Q: The target is a YbaB/EbfC family DNA-binding protein from Deinococcus: MDLQEAQSAFESAFNAQQHGREGLNVAAQVSGGTFQVSVRFQDVDTERGFDVVAEPLASEHRSGEQLGQEVAEVVKRELMYGQLPARDEQGDFRRIVV

The starting minibinder is: SNERKVKLWFPIPREGIDLARLLERLREELRGFDVDLYIVPAGKSPDGSYLYGAVILWFDEDVEEEVVREVTRIVREFIEENANQ

Computed backbone of the complex, before any changes:
Amino acid sequence: MDLQEAQSAFESAFNAQQHGREGLNVAAQVSGGTFQVSVRFQDVDTERGFDVVAEPLASEHRSGEQLGQEVAEVVKRELMYGQLPARDEQGDFRRIVV
Amino acid sequence: SNERKVKLWFPIPREGIDLARLLERLREELRGFDVDLYIVPAGKSPDGSYLYGAVILWFDEDVEEEVVREVTRIVREFIEENANQ
């Protein structure tokens, strides 16, 4: 699996300006054999967001380009329609597995 | 040895899934793994935002990463398999 290809594909497929949130911070990274995108923004005095994580074994049947595009679609859908929760009681943002 | 739990959300396709049967089958498949499993049905939150259906997994922090990955693979494959029906 070429996770650097997934990161590049995500960055090509995702355009933060189209989602209408000033101060939106989206970070895609590859670490420890995992591709993850973190999404954060400030809602008044509350930080909100989520993470999208691509599981390596579940990615075995997808190209890096396909994975990056799928993660981009999840991020777009969550930004447009999702609950966009704050940190939970343990201080963690919701982690969505693709 | 219990600083925190790892919590993962697996979106369920919107359509046509028998949630009770999915839960029953996942519990059978995950028997013997140290994980708590829940299903959240789709709906709307009180503030009008969309709540998609999901399988939620809760692992204790001391569960090995290899176990988390294997359980994750099982859950994803099961959801995909049932989404094709």

A: All structures here, and all judgments of whether an edit strengthens, weakens or maintains binding, are computed rather than measured.

Q: What does W9Q/F10N/E70P do to the binder?

A: In its first strand, W9 pairs backbones with target R95 and V97 and rests against R94 and I96, while F10 meets target V97. Helical E70 has no stable contact. The result is a large predicted loss, with no reliable binding pose. Polar replacements may spoil the strand's packing, and proline may disturb the helix.

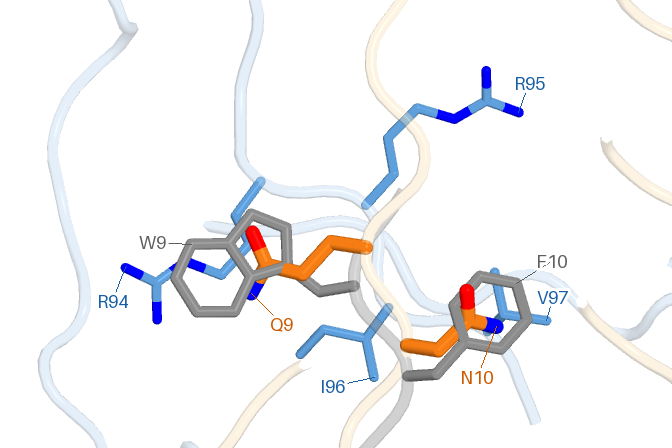
W9Q/F10N overlaid on the earlier pose near target R94 to V97, with old side chains gray, new ones orange and target residues blue. Only one of the repeated predictions is pictured each time, with dashes for its possible hydrogen bonds; the text goes by what most predictions agree on, which may be fewer bonds.

Q: And A54E/L57I/V63E, on the starting design?

A: Binder A54 and L57, in the third strand, and V63, in a loop, make no lasting target contact. This ranks far better and becomes the current lead. The binder shifts, and E54 forms a salt bridge with target R94, despite lying near target E78. Binder E64 also bridges to target R95. Charge pairing plausibly helps, though no edit is tested alone.

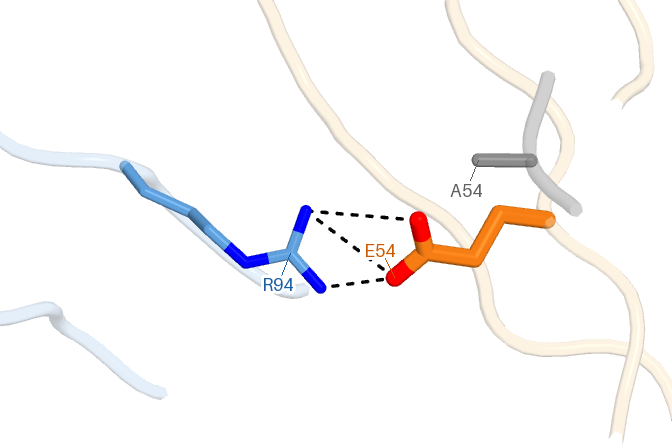
A54E beside target R94.

Q: What about L51M/Y52L/R76H?

A: Third-strand L51 and Y52 lean on target Y81 and R77 respectively. Helical R76 touches target H61 and hydrogen-bonds to the backbone of target A58. The calculation strongly disfavors the step and cannot place the binder with confidence, perhaps because aromatic packing and arginine's reach are lost together.

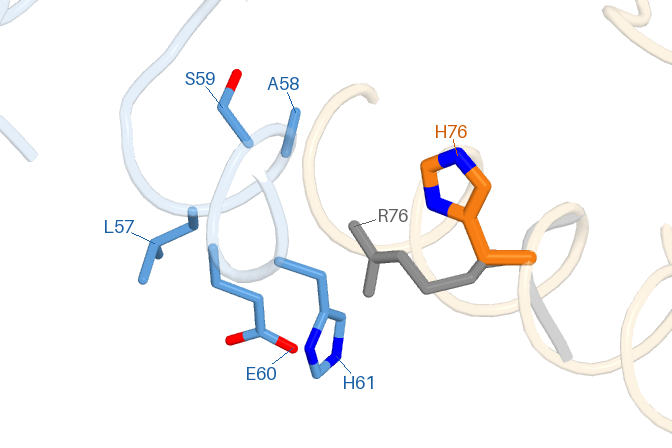
R76H overlaid near target A58 and H61.

Q: How does R4P/K44F/E64Q fare?

A: First-strand R4 contacts target Q90 and bridges to D92, loop residue K44 grazes target Y81, and helical E64 pairs with target R95. It ranks far worse, leaving the pose uncertain. Removing salt bridges and putting proline in a strand could both contribute.

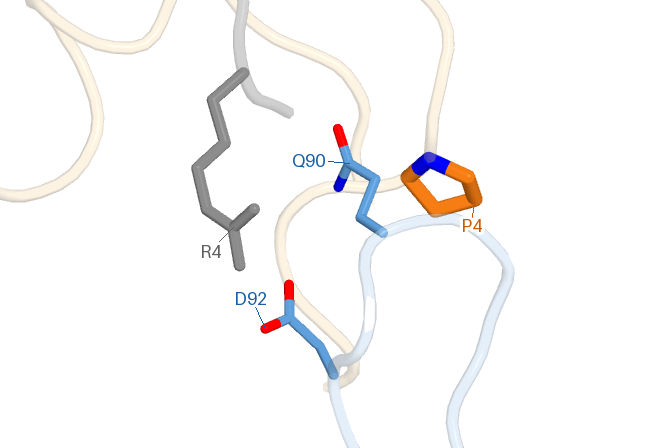
R4P overlaid near target Q90 and D92.

Q: And R4M/E54D/V68K?

A: R4 and E54 pair with target D92 and R94, and helical V68 sits against target E55. Affinity is expected to fall sharply, and no dependable pose emerges. Methionine lacks arginine's charge, aspartate may not reach, and lysine may fit poorly in valine's place.

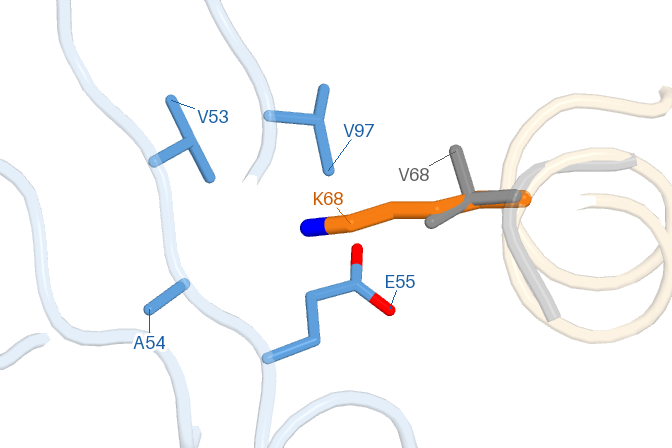
V68K overlaid near target E55 and V97.

Q: What happens with R4P/P11D/V68L?

A: R4 engages target Q90 and D92, first-strand P11 meets target I96, and V68 meets target E55. This is predicted to be highly deleterious, with no clear docking. A charge beside the isoleucine could be costly, as could the new proline.

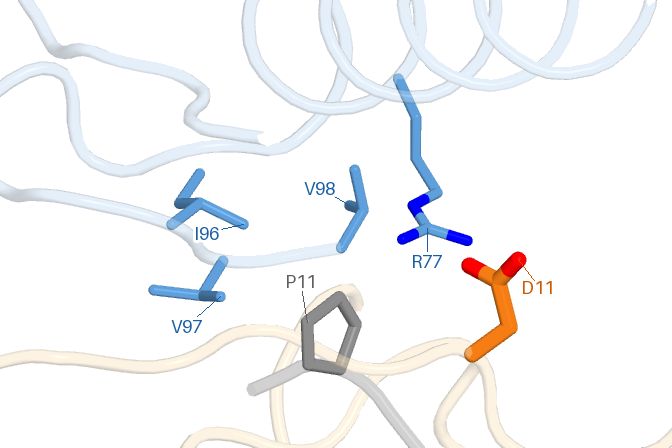
P11D overlaid near target I96.

Q: What about R4E/L8D?

A: R4 pairs with target D92, and first-strand L8 lies against target R95 and V97. The predicted loss is large and the placement unresolved. Glutamate may repel target D92, while aspartate gives up leucine's nonpolar surface.

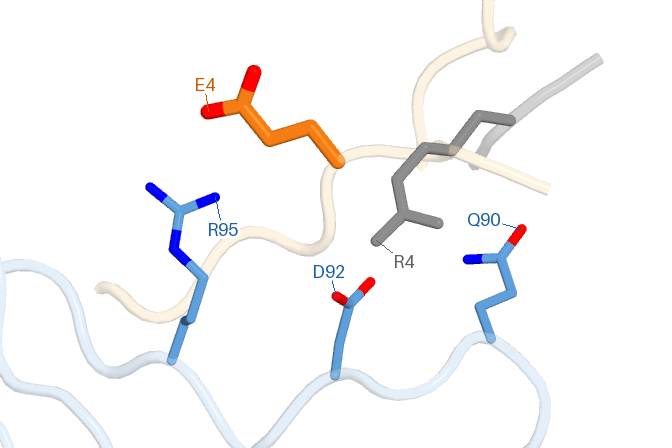
R4E overlaid near target Q90, D92 and R95.

Q: And V6F/P11A/E64Y?

A: First-strand V6 brushes target R95, which E64 pairs with, and P11 touches target I96. The variant ranks far worse and has no trustworthy pose. Crowding by the new rings or loss of the salt bridge may be responsible.

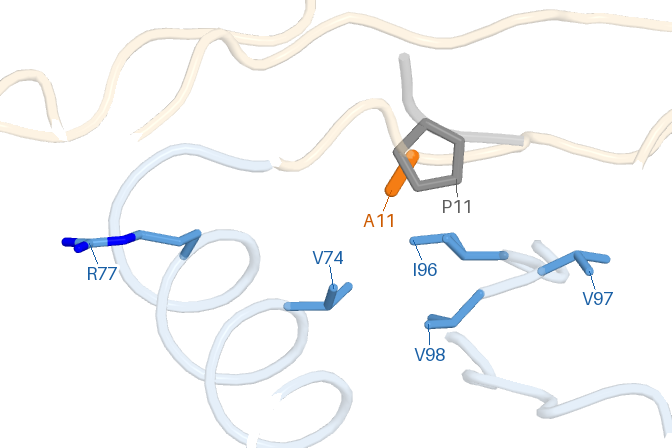
P11A near target V74, R77 and I96.

Q: How about L8F/F10H/E64K?

A: L8 and F10 cover target V97, and L8 and E64 contact target R95. This is strongly disfavored, with no settled pose. Lysine may repel the arginine, and the strand's nonpolar fit may suffer too.

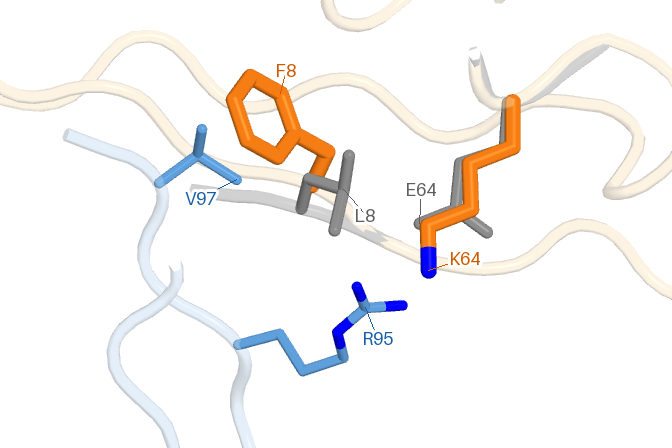
L8F/E64K overlaid near target R95 and V97.

Q: What does K5P/W9D do?

A: The backbone of first-strand K5 hydrogen-bonds to target Q90, and W9 lies along target R94 to V97. The step is expected to reduce affinity greatly, and its binding mode is unclear. Proline cannot donate a backbone hydrogen bond and aspartate cannot pack like tryptophan, so either may undo the pairing.

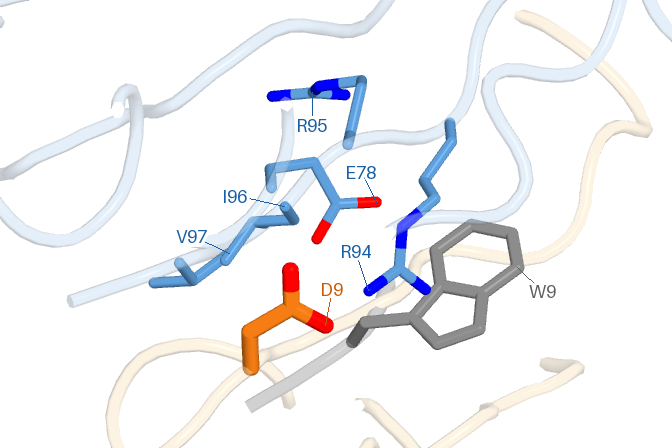
W9D overlaid near target E78, R94 and I96.

Q: And L8G/W9I/E64Q?

A: L8 and W9 pack along that same target strand, where E64 bridges to target R95. This ranks worse. In a shifted pose, I9 meets target V74 and I96 and keeps backbone pairing with V97, but not R95. G8 only skims target V97, and Q64 hydrogen-bonds to target E55 and R95. A hydrophobic residue at position 9 may preserve docking, with reduced packing and charge pairing explaining the loss.

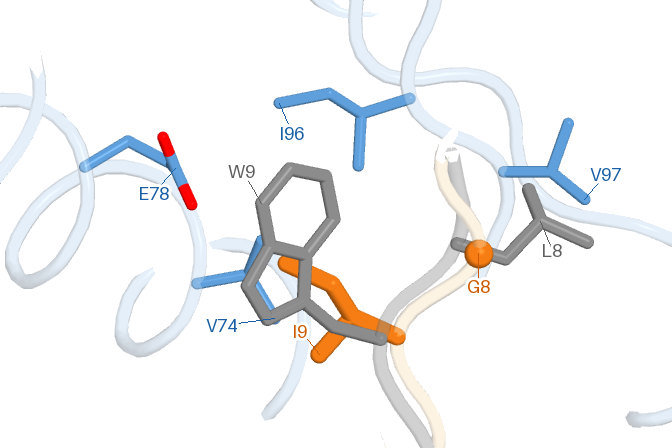
W9I/L8G near target V74, I96 and V97, with the old binder overlaid on the new pose.

Q: What about W9P/P11V/E54T?

A: W9 pairs with the target strand, P11 touches target I96, and E54 bridges to target R94. A large predicted loss follows, without a credible pose. Proline probably disrupts strand pairing, and threonine cannot keep the salt bridge.

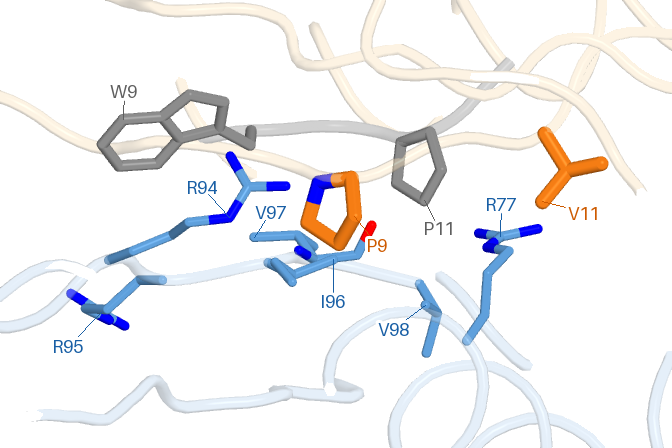
W9P/P11V overlaid near target R94 to V98.

Q: And W9D/Y52P?

A: W9 covers target R94 to I96, and Y52 rests on target R77. The pair is predicted to be severely deleterious, and docking is uncertain. Losing both aromatic rings likely matters, and proline may distort the third strand.

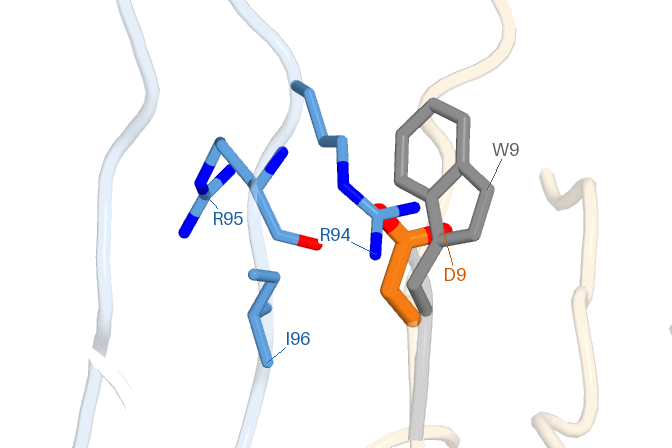
W9D overlaid near target R94, R95 and I96.

Q: How does K5H/R73K fare?

A: K5 has its backbone bond to target Q90, while helical R73 has no consistent partner. This ranks better and becomes the current lead. The pose moves: H5 keeps the backbone bond and adds packing and a hydrogen bond with target Q90, and K73 meets target L57. Binder P46 now reaches target Y81, and Y52 lies against target E78 and I96. The benefit could come from either edit or the repositioning.

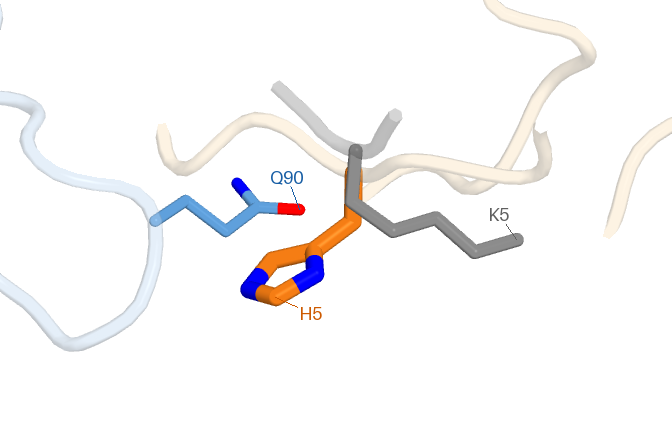
K5H beside target Q90.

Q: What about R4Y/Y52L/K73Q?

A: R4 now only grazes target Q90, Y52 hydrogen-bonds to target E78 and covers I96, and K73 touches target L57. The calculation heavily disfavors this step. Y4 and Q73 find no stable partners, L52 merely brushes target E78 and R94, and binder R69 loses its bridge to target E55. Thinner contact across the interface probably explains it.

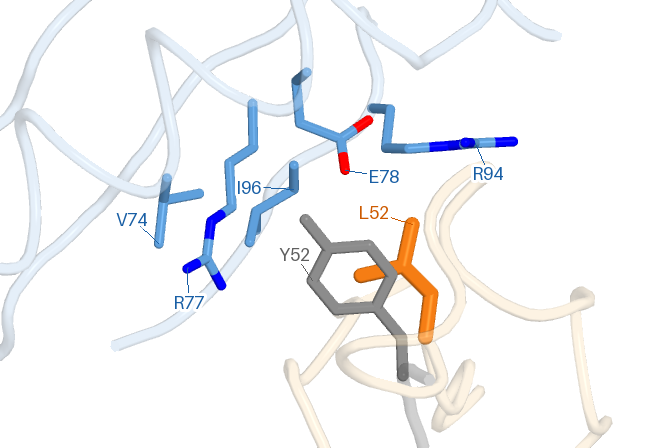
Y52L near target E78, R94 and I96.

Q: And H5K/G53I/D60E?

A: H5 engages target Q90, while binder G53, in the third strand, and D60, in a loop, lack steady contacts. This is a predicted gain, carried forward as the current lead. The restored K5 still contacts target Q90 and bridges to E89, and binder K7 gains a bridge to target D88. Lysines seem to suit this acidic loop. Binder I53 and E60 make no stable contacts but might help through the fold.

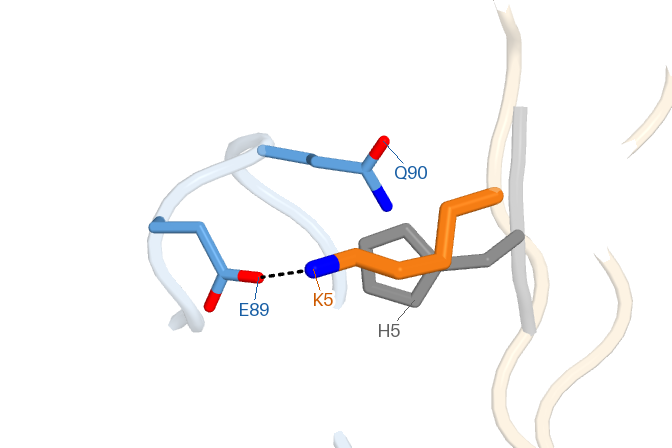
H5K beside target E89 and Q90.

Q: What does D47R/Y52F/R76K do?

A: Loop residue D47 bridges to target R77 and touches Y81, and Y52 hydrogen-bonds to target E78. R76 engages target L57, E60 and the backbone of E55. The step is expected to reduce affinity. The binder shifts, R47 loses steady contact, and F52 packs without the hydrogen bond. K76 bonds to the backbone of target E55 and V98 but no longer bridges to E60. The missing polar links may all matter, and R47 may repel target R77.

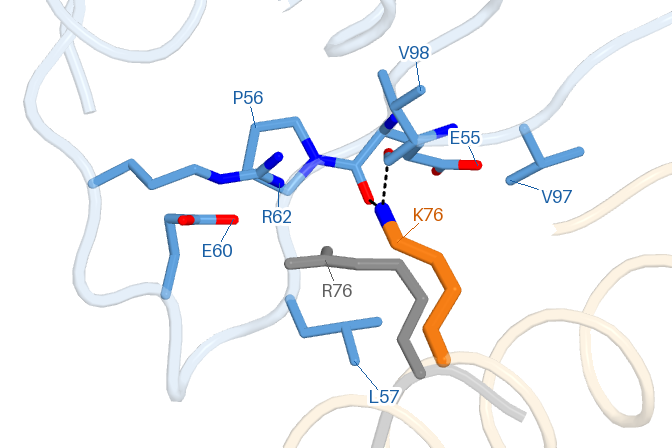
R76K near target E55, L57, E60 and V98.

Q: How about K5R/K7Q/E80D?

A: K5 pairs with target E89, first-strand K7 pairs with target D88 and E89, and helical E80 skims target H61. It ranks worse. R5 bridges to both acids, but Q7 only brushes target D88 and R95, and D80 stays marginal. Binder K73 and R76 also leave target L57, and R76 loses its salt bridge. The new arginine apparently cannot offset these losses.

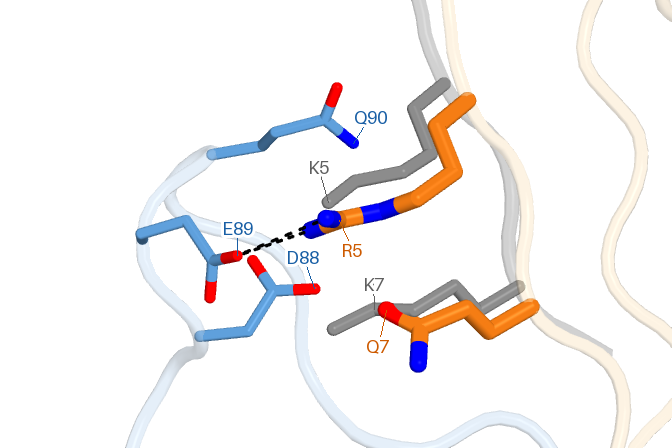
K5R/K7Q near target D88, E89 and Q90.

Q: And K5A/F10S/D47H?

A: K5 contacts target E89 and Q90, F10 target V97, and D47 target R77 and Y81. The predicted loss is large, with no well-defined pose. Giving up salt bridges and nonpolar packing at once is the likely cause.

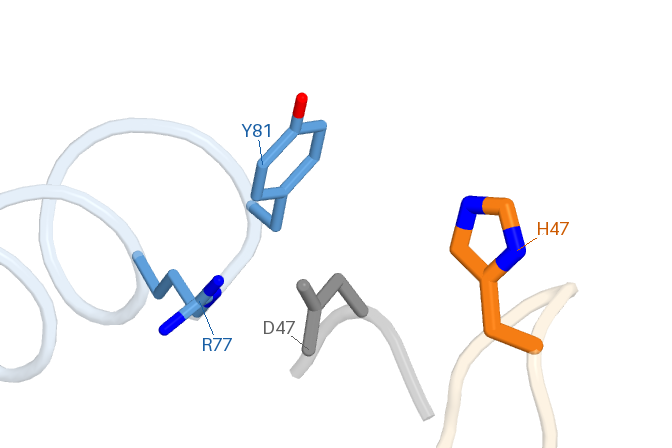
D47H overlaid near target R77 and Y81.

Q: Which design ranks best overall?

A: The lead reached through H5K/G53I/D60E ranks far better than the start and has a confidently predicted interface. Its net edits are G53I/A54E/L57I/D60E/V63E/R73K, giving: SNERKVKLWFPIPREGIDLARLLERLREELRGFDVDLYIVPAGKSPDGSYLYIEVIIWFEEDEEEEVVREVTKIVREFIEENANQ

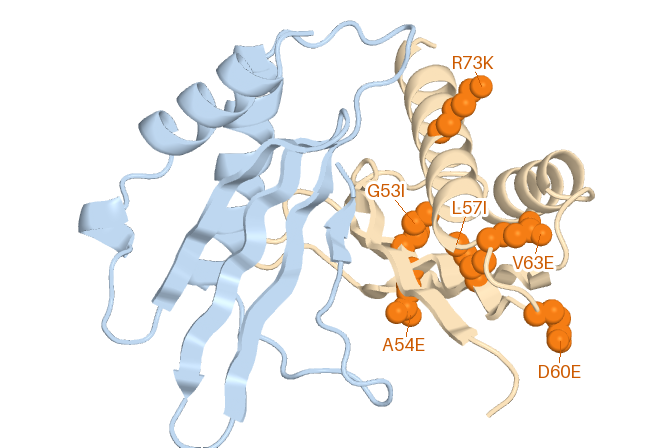
The final complex, with the target pale blue, the binder pale orange and side chains that differ from the start as orange spheres.

Q: What does this target want from a binder?

A: The predictions favor a strand that pairs backbones with target R95 and V97 and carries hydrophobic side chains: W9 over target R94 and I96, and L8 and F10 against target V97. Just before these, they favor positive K5 and K7 facing the target's acidic D88 and E89.

Around that core, the favored binder sets P46 and acidic D47 against target R77 and Y81. Y52 offers a ring to target I96 and a hydroxyl to target E78. From the helix, T72 meets target V97, while long, basic R69, K73 and R76 reach target E55, L57 and E60. Acidic E54 arrives with the largest predicted gain, although its bridge is not among the final contacts.

The calculation disfavors variants that put new prolines in the contacting strands, make positions 8 to 10 polar, or strip away matched charges. Because the edits always come in groups, each single-position preference remains an inference.